The starting design is an 85-residue, four-helix minibinder against a Roadblock/LAMTOR2 domain-containing protein from Polyporaceae.

Target: MLNLANLRTLLSRVLDPPTLHTVALFTPEGELVCCVSEPDKPKDLVRVIVGLSTEIWQETREQGAGRVDSQLGRLLVLPVEGQKKYDDDDPVFLLTLNSETSVPWDELEIKGRKLAEYLEKPAAQLTATSPTLTPPNCTPRGDRGAR

Starting design: SEEEKIIEEIQYLIYKLQNEDLSEEEFIQLSFRLTYLLSKFLDEDDAKEFQEQSNRYLSEGNFERFLKYLSIFFILIKYFFNEDN

Predicted complex (target, then binder):
């Protein structure tokens, strides 16, 4: 079966129904990569989570994590780092765990940090590949003309 | 396998989009093909979202972000495909 089923399985391991109900992986730019939710959660919930999480991250990036109790419940926002060349490099991904407030922060932190650590391996491949891909200079071939 | 052939075509398309001197029309045509092939690794809901965002980048002419976005999915697909092997 050809899909990201293994990524979904990995993310699903941190779920603890019914209270720890959503895990989302997305870019700091707000681009959803993968989300696993309990089936009773509305499909558009992930969009709200990602939007709020990018805002939380912008406010908490100096602390290295976002921790907020909100109308959506408890949100833990963690960076997934690639190969860092500089301390101020943006993370490759953000990872958000969304739970009810009854879930202790210690549990969220343990599960979230472990998952983020595992995801750093594919994230490192992305940063190693990105210099080869040269995204900042990738335009239609008429732009710079030199190549 | 069929998946391996698709992955090989994706690698070839990414190489062409990054390294060859393509007209804008050729770039967009190959980009639609690349988006289609990558979407085959996603379930129906994720594929719809991926295609919509990819097409948005292309329509805006944001080819730098387009290639980065698609490369994210390709690397994750390769990583987790190799994890099974």
């Amino acid at each position: 079966m050809l899909n990201l089923a293994n990524l979904r399985t990995l993310l699903s391991r941190v779920l603890d129904p019914p209270t720890l109900h959503t895990v989302a992986l997305f870019t700091p730019e707000g681009e959803l990569v993968c989300c696993v939710s309990e089936p009773d959660k509305p499909k558009d919930l992930v969009r709200v989570i990602v939007g709020l999480s990018t805002e939380i991250w912008q406010e908490t990036r100096e602390q290295g994590a976002g921790r907020v109790d909100s109308q959506l419940g408890r949100l833990l926002v963690l960076p997934v780092e690639g190969q860092k060349k500089y301390d101020d490099d943006d993370p490759v991904f953000l990872l958000t765990l969304n739970s009810e407030t009854s879930v202790p922060w210690d549990e969220l932190e343990i599960k979230g940090r472990k998952l983020a650590e595992y995801l750093e391996k594919p994230a490192a491949q992305l940063t190693a590949t990105s210099p080869t891909l040269t995204p900042p200079n990738c335009t239609p071939r008429g732009d710079r003309g030199a190549r | 396998s069929e998946e391996e052939k698709i992955i090989e075509e994706i690698q070839y398309l990414i190489y062409k989009l990054q390294n060859e001197d393509l007209s804008e029309e050729e770039f967009i045509q190959l980009s639609f093909r690349l988006t289609y092939l990558l979407s085959k690794f996603l379930d129906e809901d994720d594929a719809k979202e991926f295609q919509e965002q990819s097409n948005r980048y292309l329509s805006e002419g944001n080819f730098e972000r387009f290639l980065k976005y698609l490369s994210i999915f390709f690397i994750l697909i390769k990583y987790f495909f190799n994890e099974d092997n």

Helix 4 supplies most of the interface. Its I72, F73, L76, I77 and F80 cover a nonpolar patch that includes target L4, L7, V33, F93, P122 and L126. Nearby, binder R65 pairs with target E29 and E31, and binder D43, D45, D46 and E49 form salt bridges with target R8, K43 and R47.

All structures and binding outcomes here come from computational prediction, with no laboratory measurement. Each design is built on and compared with the best so far, called the reference. Swaps and unlabelled residues belong to the binder.

## Design 1

Y69->L/I72->F/L76->G/E83->M makes predicted binding much weaker. No reliable pose emerges, so only the old contacts offer clues. I72 and L76 both rest on target F93 in the reference. Glycine would leave a cavity there and tends to destabilize helices, but any of the swaps could contribute.

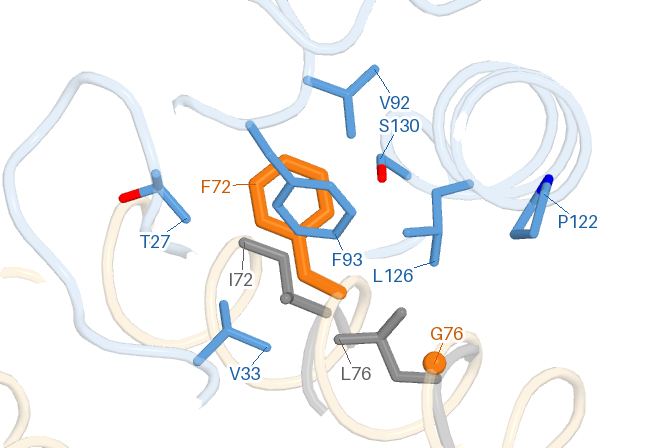
I72->F and L76->G near target F93, P122 and L126, with old side chains gray, new ones orange and target residues blue. Only one of the repeated predictions is pictured each time, with dashes for its possible hydrogen bonds; the discussion ignores those that don't recur across predictions.

## Design 2

With D46->Q/Y57->H/S71->M, predicted affinity increases. Q46 lies against target R8 in place of a salt bridge, H57 preserves the hydrogen bond to target E31, and M71 only grazes the target. The binder shifts, bringing F27 and F63 onto target P136 and Q53 onto target E31. This added packing may explain the gain, and the design becomes the reference.

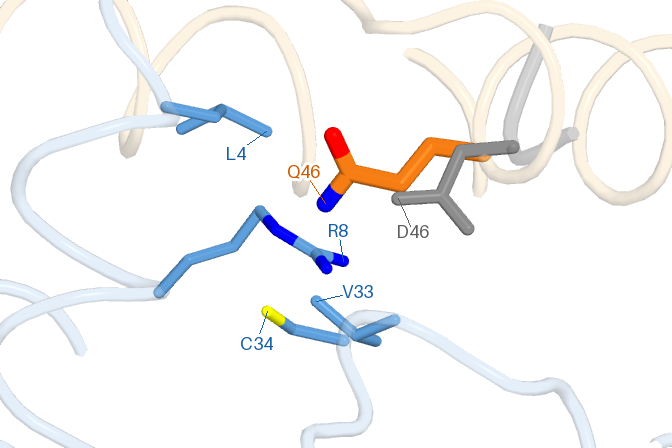
D46->Q beside target L4, R8, V33 and C34.

## Design 3

L67->I/I72->G/F81->N is far inferior by the score, and the complex cannot be modelled with confidence. In the reference, L67 touches target L133, F81 meets target N3, and I72 spans target V33, F93 and L126. Removing that central side chain is a plausible cause.

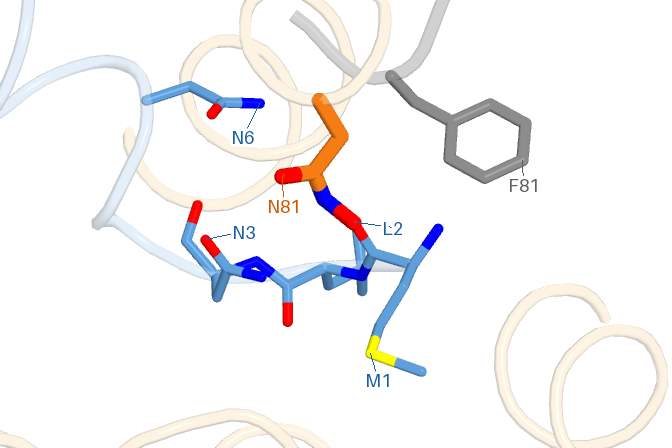
F81->N near target M1, L2, N3 and N6.

## Design 4

I14->L/D21->K/E49->D/E52->Y is expected to help. The shorter D49 retains the salt bridge to target R47 and adds packing on target L32. Y52 gives up its own bridge to that arginine and, like L14 and K21, makes no lasting contact. The new packing may matter, though no swap is tested alone. All four carry forward into the new reference.

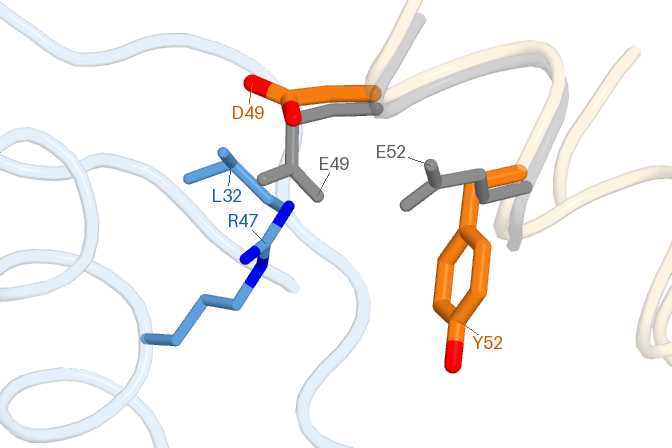
E49->D and E52->Y with target L32 and R47.

## Design 5

Predicted affinity decreases sharply with K16->R/Y69->F/I75->K. F69 still lies on target E31 but lacks the hydroxyl for the hydrogen bond to the backbone of target L32. K75 stays on target L126 and trades target Q125 for a hydrogen bond to target T129, while R16 is off the interface. The lost backbone bond is one candidate cause.

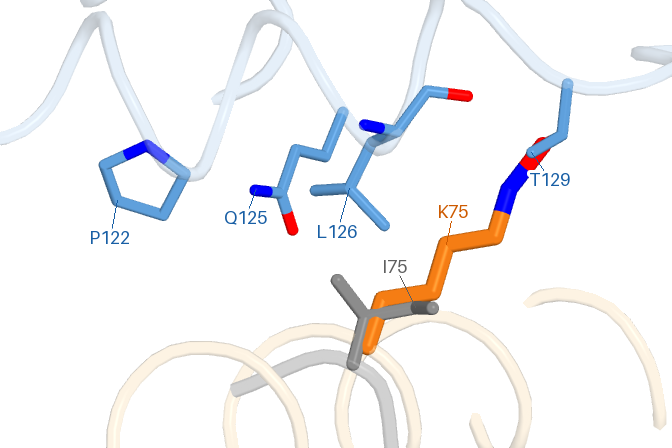
I75->K among target P122, Q125, L126 and T129.

## Design 6

Predicted binding is weaker for D43->T/R56->Q/Y69->F. F69 again loses the bond to target L32, and neutral T43 cannot form the salt bridge to target R8. Position 56 has no stable contact either way. A second decline with F69 points toward the tyrosine hydroxyl, although the lost charge could also count.

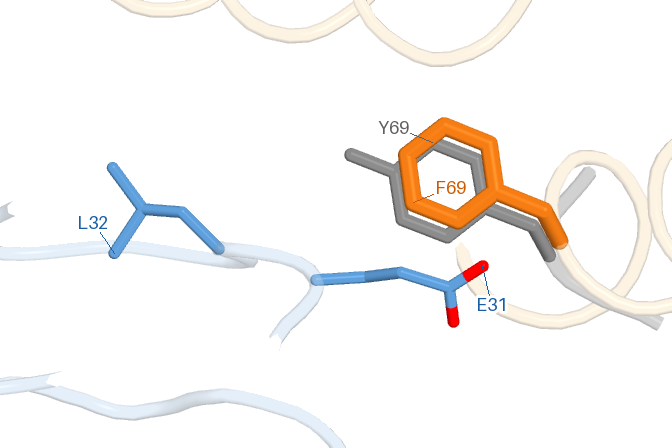
Y69->F against target E31 and L32.

## Design 7

L17->Y/F63->W/Y69->I is expected to hurt considerably. Y17 reaches target L133, and W63 covers target P135 and P136 where F63 covered target P136 and C138. I69 cannot bond to the backbone of target L32, and Q53 does so instead. Neither this replacement nor the new packing appears to compensate.

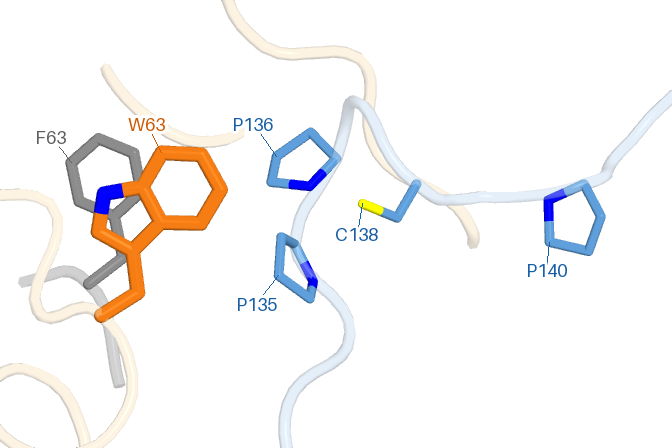
F63->W near target P135, P136, C138 and P140.

## Design 8

For K40->R/R65->Q/K68->L/F80->L, predicted binding is far weaker, and the binder's placement is uncertain. Glutamine removes the charge that R65 presents to target E29 and E31, and leucine replaces the ring lying on target N6 and L7. These seem likelier causes than the swaps at K40 and K68, which have little or no contact.

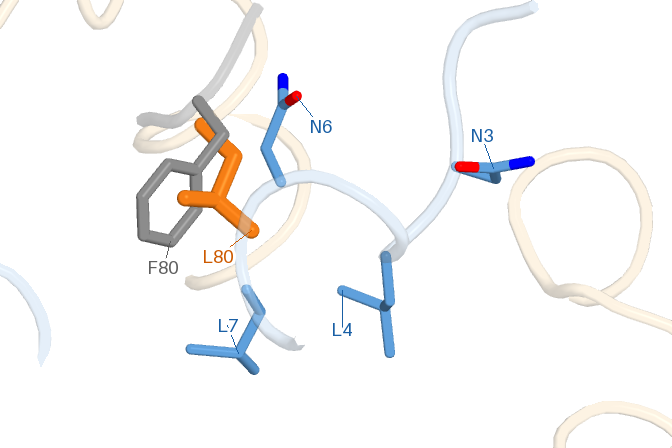
F80->L beside target N3, L4, N6 and L7.

## Design 9

By the score, R65->E/Y69->I/L76->F/D84->S is much inferior. The larger F76 reaches further across the nonpolar patch, adding target L7, L25, V33 and L119. However, E65 loses both salt bridges and shares the charge of its former partners, I69 has only faint contacts, and S84 drops the hydrogen bond to target N6. These losses could mask any benefit from F76.

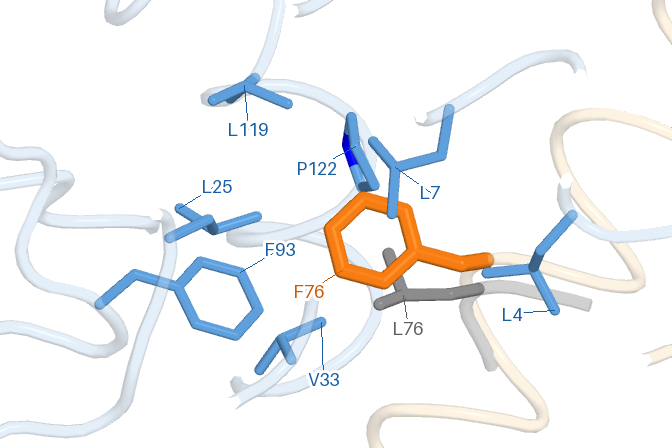
L76->F among target L7, L25, V33, F93, L119 and P122.

## Design 10

N19->Q/E24->K/F73->L/L76->Q brings a large decrease in predicted affinity and leaves no dependable pose. N19 and E24 are peripheral, whereas F73 sits on target L4 and V33, and L76 on target F93 and P122. Shrinking one nonpolar side chain and making the other polar probably suits this oily surface poorly.

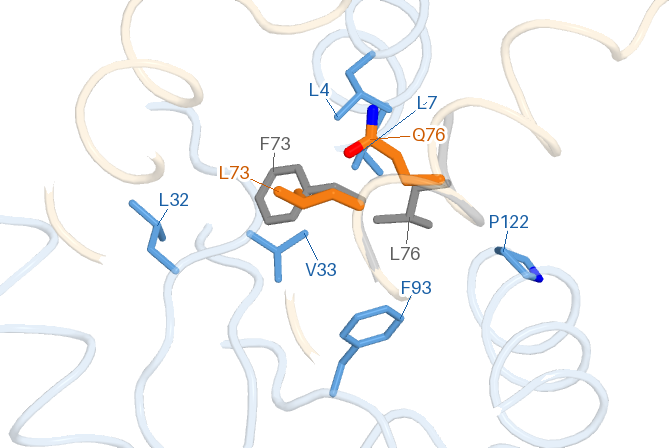
L76->Q and F73->L, laid onto the reference pose, near target L4, V33, F93 and P122.

## Design 11

S23->P/F63->Y/I72->P is expected to hurt badly. P72 still touches target F93 and L126 but loses target V33, and proline cannot donate the backbone hydrogen bond that helix 4 normally makes there. Y63 leaves target P136 and C138 and only brushes target P135, while P23 lies away from the interface. Helix strain and thinner packing are both possible explanations.

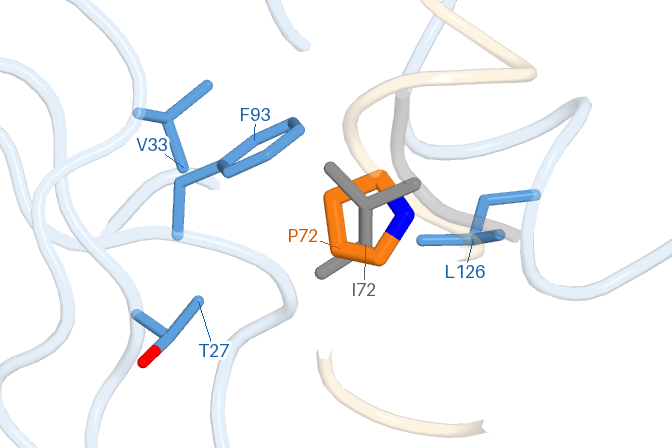
I72->P facing target T27, V33, F93 and L126.

## Design 12

Predicted binding becomes much weaker with L17->M/D49->H/N62->P. H49 keeps the packing on target L32 but has no negative charge for target R47. Q53 also leaves target E31, and Y69 loses its backbone bond. These polar losses may be responsible, though P62, which like M17 has no regular contact, could alter the loop before helix 4.

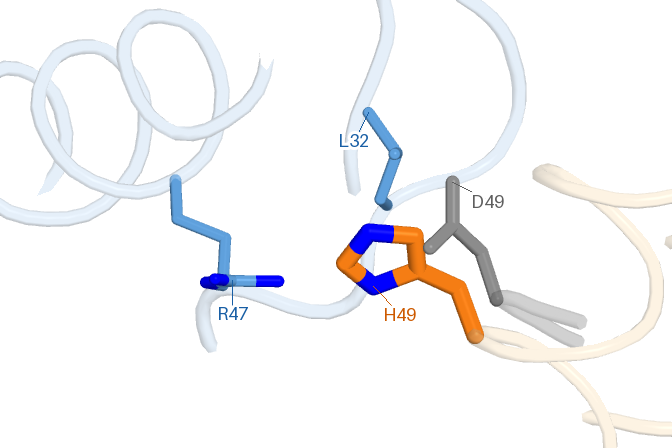
D49->H with target L32 and R47.

## Design 13

Q18->R/F41->M/Q46->D/E64->W ranks as far inferior by the score. R18 bonds to the backbone of target T129, D46 restores the salt bridge to target R8, and W64 adds target P135. M41 touches target L2 where F41 touched target N3, and D49 leaves target L32. The contacts mostly look favorable and do not explain so large a decline.

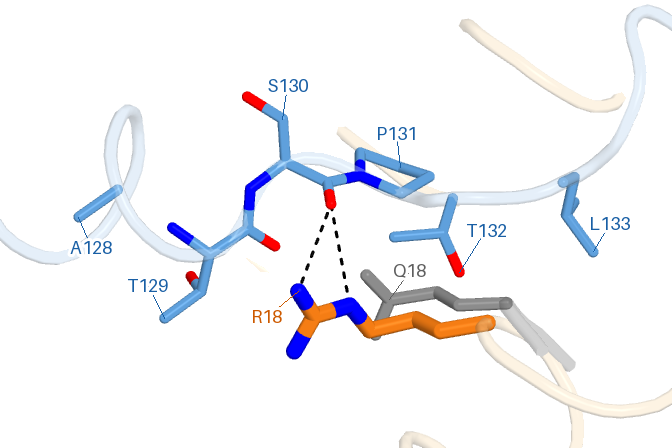
Q18->R near target T129, P131 and T132, with the old binder laid onto the new pose.

## Design 14

With K40->R/E64->I/F73->W/F80->T, predicted affinity decreases steeply, and no trustworthy arrangement is found. Tryptophan may be too bulky for the space F73 fills against target L4 and V33. Threonine is small, a poor helix former and unlikely to cover target N6 and L7 as F80 does. Neither effect can be separated from the other swaps.

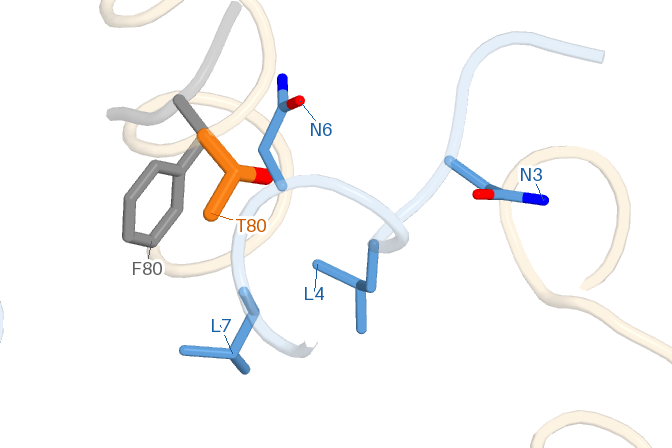
F80->T near target N3, L4, N6 and L7.

## Design 15

D43->G/D49->E/F63->L/E64->A is expected to hurt. E49 keeps both the packing on target L32 and the bridge to target R47, so either acid can make these contacts. G43 forfeits the bridge to target R8, and L63 and A64 settle on target P135, giving up target L133, P136 and C138. Those changes are the more likely causes.

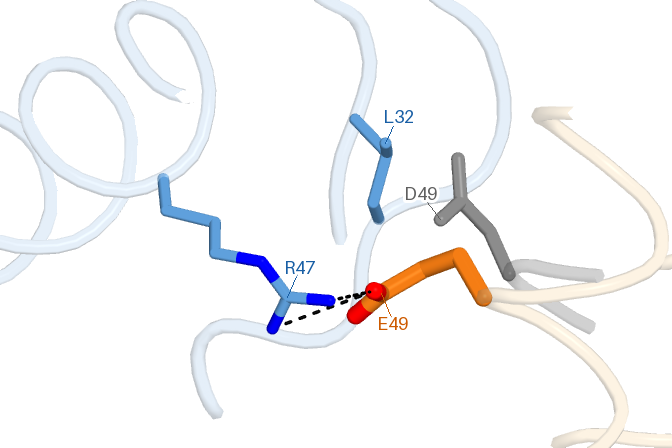
D49->E next to target L32 and R47.

## Design 16

E20->H/L22->K/R65->A/Y79->L yields weaker predicted binding. A65 loses the bridges to target E29 and E31, and L79 keeps target P122 but exchanges target K121 for Q125. H20 and K22 have no persistent contacts. The binder moves, putting helix 1 on target L133, P135 and P136 and taking L76 off target F93. The added loop contacts apparently do not offset the losses.

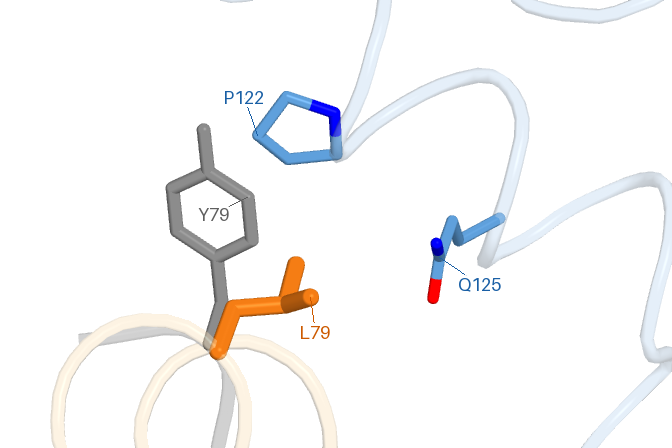
Y79->L with target P122 and Q125, with the old binder laid onto the new pose.

## Design 17

E20->S/D43->Q/N62->D is inferior by the score. S20 and D62 make no consistent target contact, and Q43 replaces the salt bridge to target R8 with a hydrogen bond and packing. D49 also slips off target L32. Together with designs 6 and 15, this suggests that a negative charge is useful at position 43.

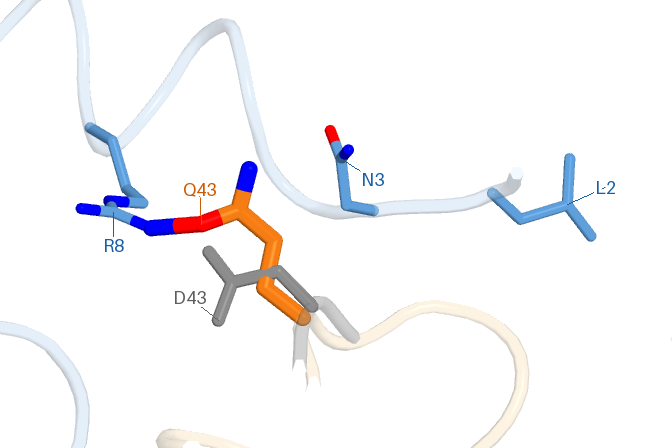
D43->Q beside target L2, N3 and R8.

## Design 18

Predicted binding is stronger with K16->R/I75->K/F80->Y. Y80 keeps a ring on target N6 and L7, K75 stays on target L126, and R16 remains off the interface. The pose shifts so that E3 and F41 meet target M1 and F41 forms a backbone hydrogen bond with target L4, while I72 leaves target V33. This design becomes the reference.

Design 5 shares K16->R/I75->K, so the opposite outcomes trace to keeping Y69, gaining Y80, or both.

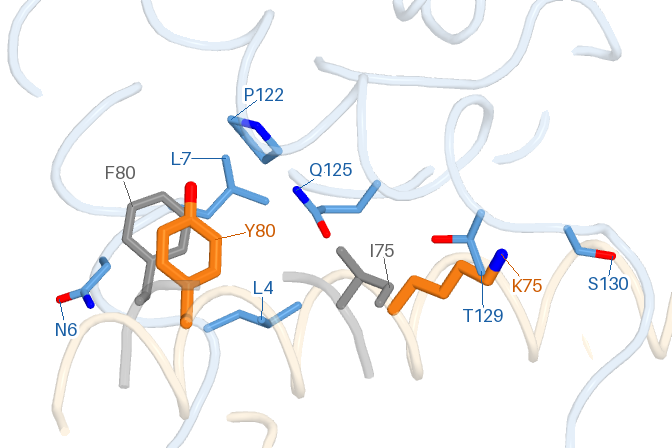
F80->Y and I75->K near target N6, L7, P122 and Q125.

## Design 19

E8->M/D45->L/H57->Y/Y80->H causes a large decrease in predicted affinity. L45 gains packing on target K43 and V46, Y57 keeps the bond to target E31, and M8 makes no stable contact. The smaller, more polar H80 leaves target N6 and L7 for N3. The binder shifts and loses its contacts with target M1 and the backbone bond to target L4, which may account for the decline.

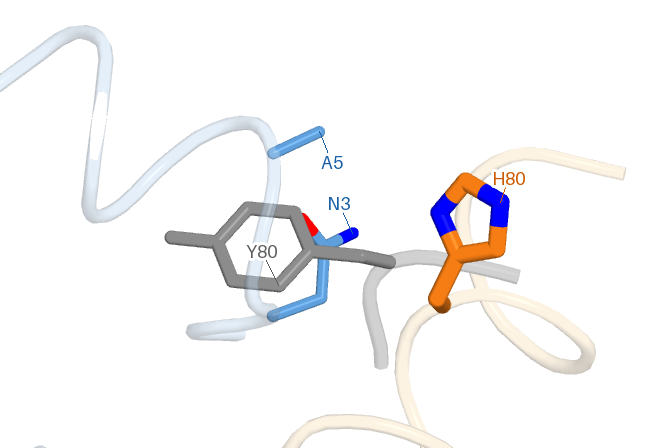
Y80->H near target N3 and A5, with the old binder laid onto the new pose.

## What the target favors

Design 18 is the best overall, with much stronger predicted binding than the start and a confidently modelled interface. It carries I14->L/K16->R/D21->K/D46->Q/E49->D/E52->Y/Y57->H/S71->M/I75->K/F80->Y.

Final design: SEEEKIIEEIQYLLYRLQNEKLSEEEFIQLSFRLTYLLSKFLDEDQAKDFQYQSNRHLSEGNFERFLKYLMIFFKLIKYYFNEDN

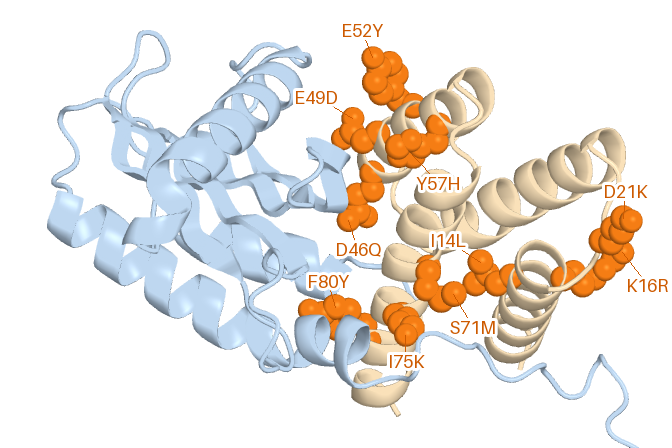
The final complex, with the target pale blue, the binder pale orange and side chains that differ from the start as orange spheres.

Because swaps always come in groups, preferences at single positions are inferences. The predictions favor an intact helix 4 with nonpolar I72, F73, L76 and I77 over target L4, V33, F93, P122 and L126. They favor phenylalanine or tyrosine at position 80, against target N6 and L7, with Y79 beside target K121 and P122 and F41 along the target's N-terminus.

Around this core, the predictions favor positive R65 for target E29 and E31, the Y69 hydroxyl for the backbone of target L32, and negative D43 for target R8. Histidine or tyrosine at position 57 can bond to target E31. Position 49 seems to suit an acid near target R47, although in the final pose D49 only packs on target L32 and Y52 lies against the arginine.

The predictions argue against glycine, proline or polar residues in the nonpolar core, smaller side chains at position 80, and removing R65, Y69 or D43. Extra contacts with the target loop around L133 to P136 do not appear to make up for losing these anchors.